# Side-chain preferences of a nanobody modelled against a YlxR domain-containing protein

## The starting design

The starting design was a 116-residue nanobody (VHH) that sat against its target, a YlxR domain-containing protein from Bacillota, mainly through CDR2 and CDR3. All structures and binding outcomes described here were predicted computationally, not measured.

Target sequence: MPVKPKKIPMRMCLGCGEMKPKKELVRVVRSKEGEINLDLTGKKAGRGAYICADAECLKKARKGRKLEKSFACRIDDEIYDSMEKELSGNEQ

Starting design: QLQLVESGGGLVQAGGSMRLSCAASGSIIYLMMGWHRQAPGKQRELVAAIIRDVLMYDDSVKGRFTISRDNTKNTVYLQMNSLKVEDTAVYYCARNELGSDDADYWGQGTQVTVSS

Residues are numbered sequentially along each chain, not by an antibody convention. The binder's Met32, Ile51, Val54 and Leu98 gathered around Leu40, in a target loop. In CDR2, Arg52 and Asp53 hydrogen-bonded to the target's backbone near its C-terminus. In CDR3, Gly99 and Ser100 paired with the backbone of target Leu40 and Thr41, and Asp101 formed a salt bridge with target Lys43. Each mutant was made from, and compared with, the best design so far, called the parent.

## R52G+D53G

Applied to this binder, R52G+D53G was predicted to be detrimental to binding. Arg52 had hydrogen-bonded to the backbone of target Ala53, Leu87 and Ser88, and Asp53 to that of Glu86. The mutant could not be placed reliably. Adjacent glycines may have loosened CDR2 while removing its side-chain contacts.

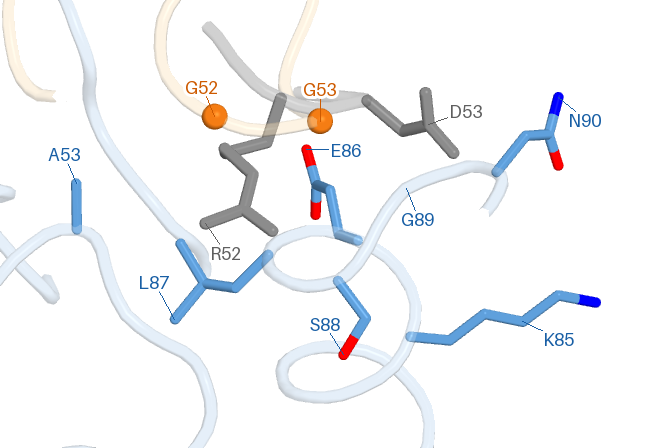
R52G+D53G near target Ala53, Glu86, Leu87 and Ser88, with old side chains in gray, new in orange and target residues in blue. Throughout, dashed lines are the polar contacts of just the one model drawn; the text follows the consensus of the predictions, so the two can differ.

## D53S+E97R

D53S+E97R brought predicted binding down relative to the parent. Asp53 had rested against target Glu86 and Gly89, and Glu97 against Lys23. No dependable complex emerged, although repulsion between the new arginine and that lysine was plausible.

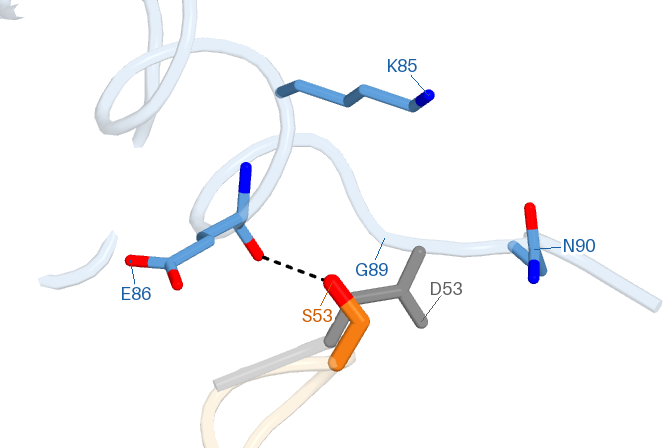
D53S beside target Glu86 and Gly89.

## R52M

R52M seemed to hurt modelled binding. The mutant's position on the target was uncertain. Methionine retains much of arginine's length but cannot donate side-chain hydrogen bonds, suggesting that packing against target Leu87 was insufficient by itself.

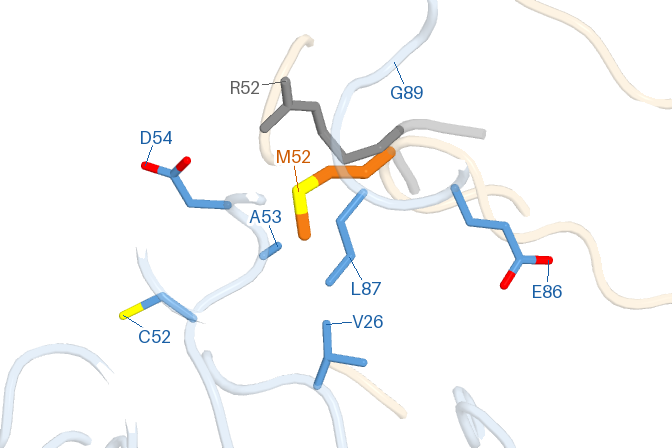
R52M laid onto the parent's pose, near target Ala53 and Leu87.

## R52M+D101Q

R52M+D101Q was predicted to impair binding. It removed both the arginine's hydrogen-bonding group and the charge that had paired with target Lys43, and gave no trustworthy pose. Since R52M was unfavourable alone, the effect of D101Q remained unclear.

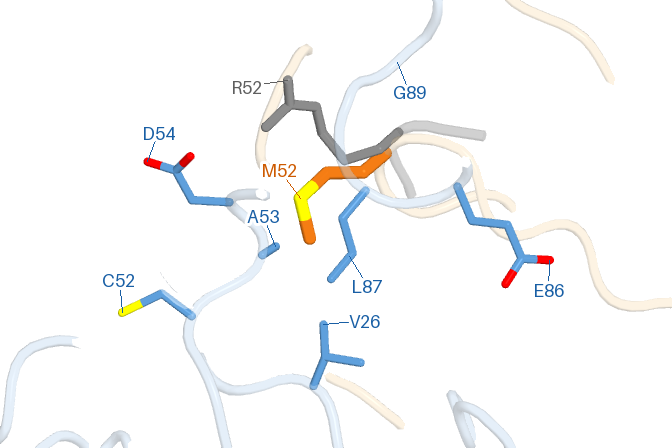
R52M from the double mutant, laid onto the parent's pose near target Ala53 and Leu87.

## V54T+G99Q

With V54T+G99Q on the binder, computed binding fell below the parent's. Val54 had contacted target Leu38, Leu40 and Glu86, while Gly99 bonded to the Leu40 backbone. Threonine may have put a hydroxyl among the leucines, or glutamine crowded the backbone pairing, but there was no reliable structure to check.

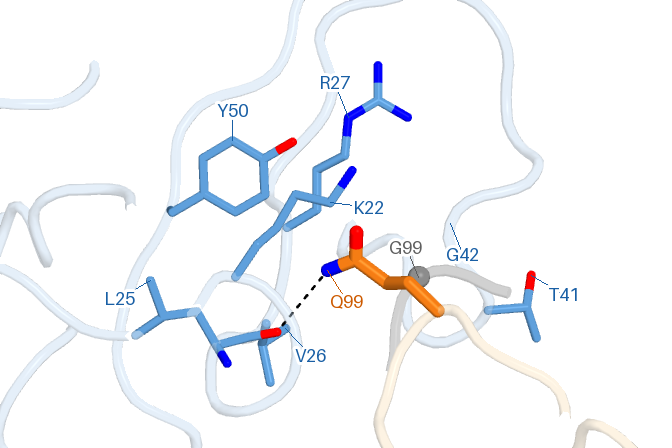
G99Q near target Leu25, Val26 and Thr41.

## D53G+M56E

D53G+M56E appeared to help predicted binding, and this mutant became the parent. Gly53 kept the backbone bond to target Glu86. Whereas Met56 had only leaned on target Thr41, Glu56 packed against Leu40 and Thr41 and hydrogen-bonded to both, reaching Leu40 at its backbone. These bonds may have outweighed repulsion from nearby target Asp39, although neither edit was tested alone.

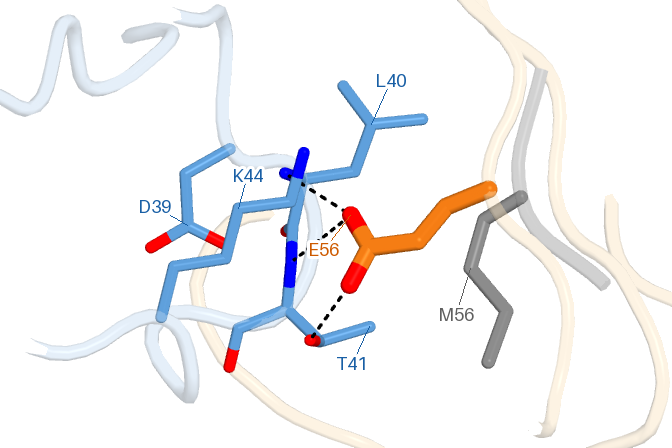
M56E beside target Asp39, Leu40, Thr41 and Lys44.

## I51F

I51F was predicted to be highly beneficial for binding and was carried forward. Phenylalanine touched target Leu40 and Ala53, as isoleucine had, so its larger ring probably filled this nonpolar site more completely. Elsewhere, Glu56 gained contact with target Lys44 and Asp101 with Thr41. Glu97 left target Lys23, and Leu98 lost its backbone bond to Lys23 and its contact with Glu24.

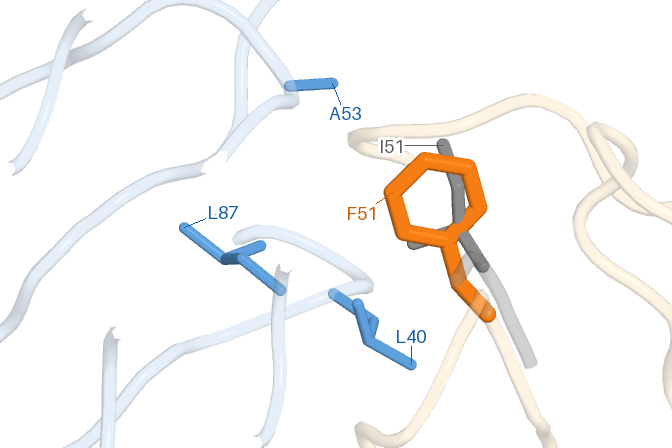
I51F beside target Leu40, Ala53 and Leu87.

## M32L+E56S

M32L+E56S lowered expected binding relative to the new parent. Leu32 only grazed target Leu40, where methionine had packed, and Ser56 lost the glutamate's hydrogen bonds to Leu40 and Thr41. Both replacements may have lacked reach. Arg52 also lost its bond to target Ala53.

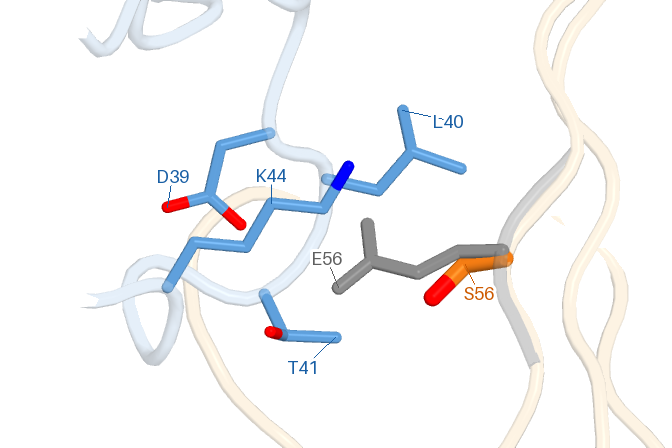
E56S beside target Asp39, Leu40, Thr41 and Lys44.

## S100H

S100H seemed to hurt modelled binding severely. Ser100 had made a backbone hydrogen bond with target Thr41, whereas histidine merely brushed Leu40 and Thr41. The bulkier side chain probably kept the main chains from pairing.

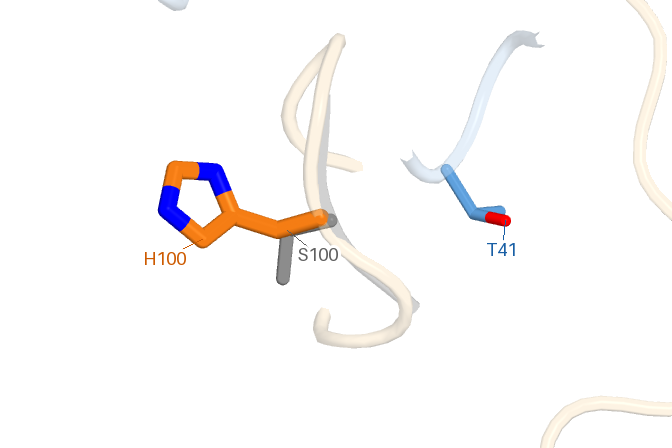
S100H beside target Thr41.

## V54M+D101W

Applied to the parent, V54M+D101W was predicted to be strongly detrimental. Met54 kept valine's contacts with target Leu38 and Glu86 but exchanged Leu40 for Val26. Trp101 kept target Lys43, without a complementary charge, and lost Thr41. Leu98 also came away from target Leu40, suggesting that the added bulk disturbed the hydrophobic cluster.

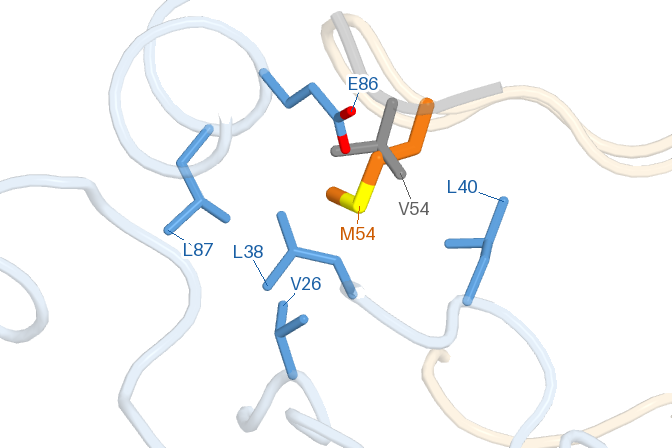
V54M among target Val26, Leu38, Leu40 and Glu86.

## E56Q+L98N

E56Q+L98N sent computed binding far below the parent's. No convincing pose was found. Leu98 had lain against target Lys23, Leu25 and Leu40, a largely nonpolar surface likely to suit asparagine poorly. Glutamine might also have altered the hydrogen bonds from Glu56 to target Leu40 and Thr41.

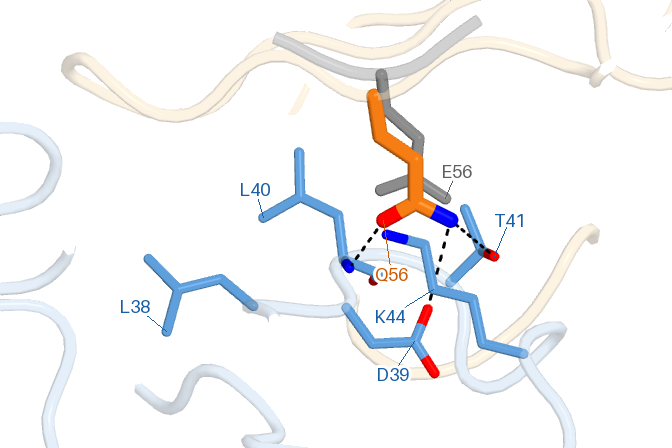
E56Q near target Asp39, Leu40, Thr41 and Lys44.

## F51R+S100T

F51R+S100T appeared very damaging to predicted binding. The arrangement of the complex was left unresolved. Arginine introduced a charge where Phe51 had covered target Leu40 and Ala53, and branched threonine may have strained the backbone pairing with target Thr41. Either could have been responsible.

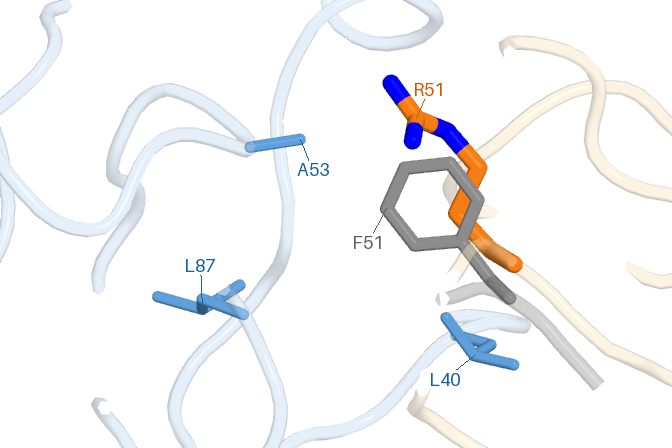
F51R beside target Leu40, Ala53 and Leu87.

## F51L+G53A

F51L+G53A was predicted to be roughly neutral for binding, and the parent was retained. Leu51 held target Leu40 but no longer reached target Ala53. The binder's new Ala53 preserved the backbone bond to target Glu86 and added packing against it. A loss and a gain may have cancelled.

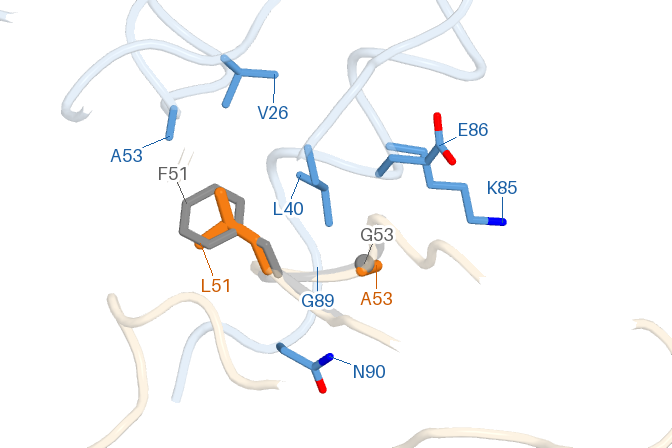
F51L+G53A near target Leu40, Ala53 and Glu86.

## L98V

With L98V on the binder, predicted binding dropped far below the parent's. Leucine had spanned target Lys23, Leu25 and Leu40, but valine reached only Lys23. Valine is also nonpolar but is one carbon shorter, so this position appeared to need length as well as hydrophobicity.

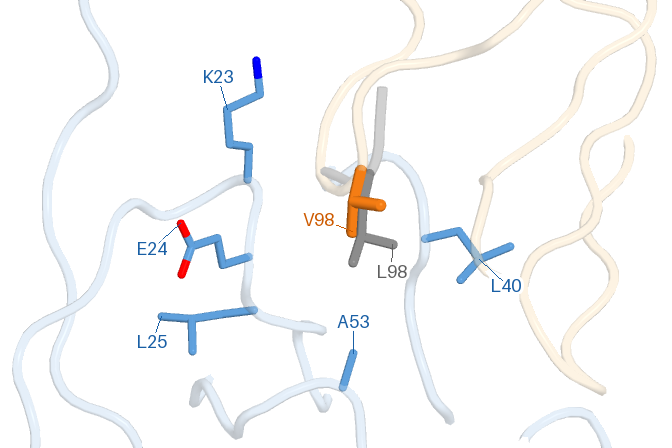
L98V beside target Lys23, Leu25 and Leu40.

## Y30G+G53A

Y30G+G53A seemed to help modelled binding, and the mutant replaced the parent. Neither tyrosine nor glycine at position 30, in CDR1, made a lasting target contact. Binder Ala53 kept the backbone bond and added packing against target Glu86 and Gly89. Its methyl group offered the more visible explanation, but an indirect effect of Y30G could not be excluded.

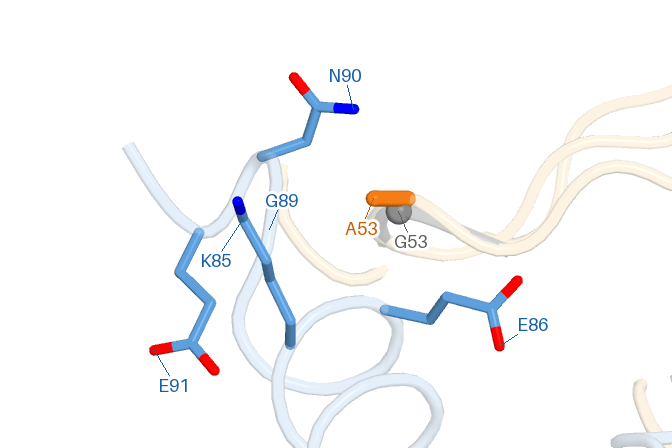
G53A beside target Glu86 and Gly89.

## I29P+S100F

Applied to this parent, I29P+S100F was predicted to weaken binding. Ile29, in CDR1, had rested on target Gln92, and proline did not sustain that contact. Phe100 packed against target Lys23 but gave up serine's backbone bond to Thr41, as histidine had. This new packing, and that of Asp101 against target Lys43, apparently failed to offset the losses.

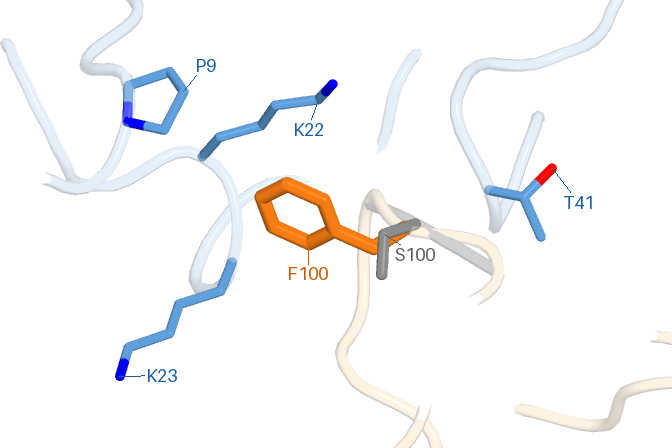
S100F near target Lys22, Lys23 and Thr41.

## E56Y+L98P

E56Y+L98P reduced expected binding sharply relative to the parent, and the mutant found no well-defined place on the target. Proline may have distorted CDR3 while removing leucine's reach to target Leu25 and Leu40. Tyrosine may also have been too large to reproduce the glutamate's hydrogen bonds to target Leu40 and Thr41.

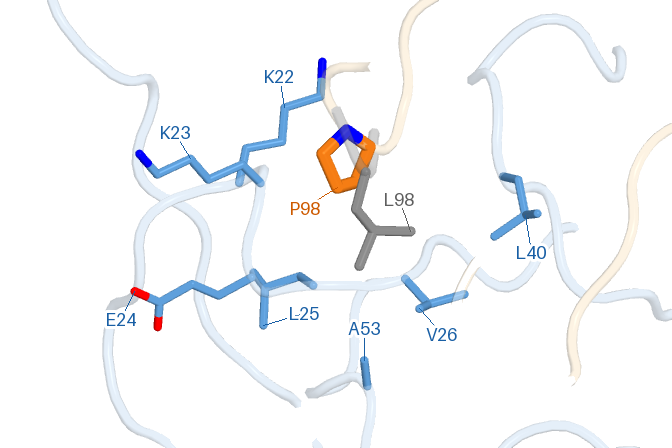
L98P near target Lys23, Leu25 and Leu40.

## R52S+L98F

R52S+L98F seemed to hurt computed binding greatly. Ser52 bonded to the backbone of target Glu86, Leu87 and Gly89, but lacked the bond to target Ala53 and the salt bridge with target Glu91 that arginine made in the parent. Phe98 kept leucine's contacts and added target Glu24, Val26 and Ala53, along with a backbone bond to Lys23. With so many contacts gained, the size of the decline was not readily explained. Loss of the arginine would agree with the R52M result, although crowding by phenylalanine remained possible.

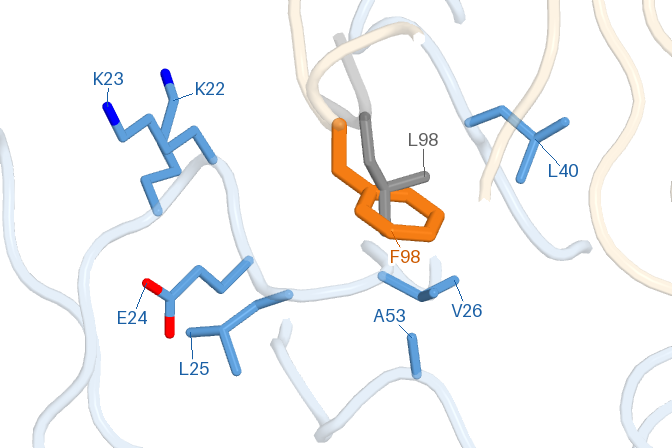
L98F among target Lys23, Glu24, Leu25, Val26, Leu40 and Ala53.

## The final design: Y30G+I51F+D53A+M56E

The best design overall was the Y30G+G53A mutant, which differed from the start by Y30G+I51F+D53A+M56E. It was predicted to bind far better than the starting design, and its interface was modelled with confidence. Its contacts extended along the target's C-terminal tail, where framework Arg69 lay against target Asn90 and framework Asn71 bonded to the backbone of target Asn90 and Gln92.

Final design: QLQLVESGGGLVQAGGSMRLSCAASGSIIGLMMGWHRQAPGKQRELVAAIFRAVLEYDDSVKGRFTISRDNTKNTVYLQMNSLKVEDTAVYYCARNELGSDDADYWGQGTQVTVSS

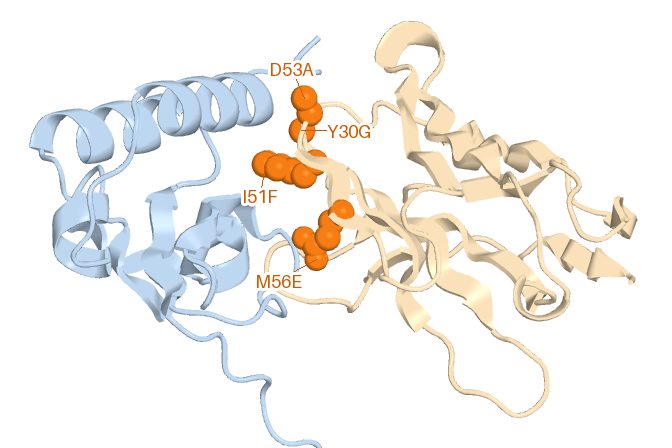
The whole final complex, with the target in pale blue, the binder in pale orange and the side chains that differ from the start as orange spheres.

## What the target wants from a binder

The predictions favoured a closely fitted nonpolar cluster around target Leu40, formed by the binder's Met32, Phe51, Val54 and Leu98. Single edits supported phenylalanine over isoleucine at position 51 and leucine over valine at 98. The preferences for Met32 and Val54 rested on double mutants and were less certain.

Around that cluster, the predictions favoured hydrogen bonds to the target's main chain. Position 52 was best served by arginine, a long donor that could also pair with target Glu91. Alanine suited position 53, beside target Glu86, and glutamate suited 56, where it reached target Leu40 and Thr41, although neither was tested alone. The small Gly99 and Ser100 appeared to let CDR3 pair with the same target loop.

The clearest changes to avoid were removing Arg52, shortening Leu98 and placing a bulky side chain at position 100. Double mutants also cautioned against polar or charged residues in the cluster around target Leu40, and showed that additional contacts did not by themselves ensure better predicted binding.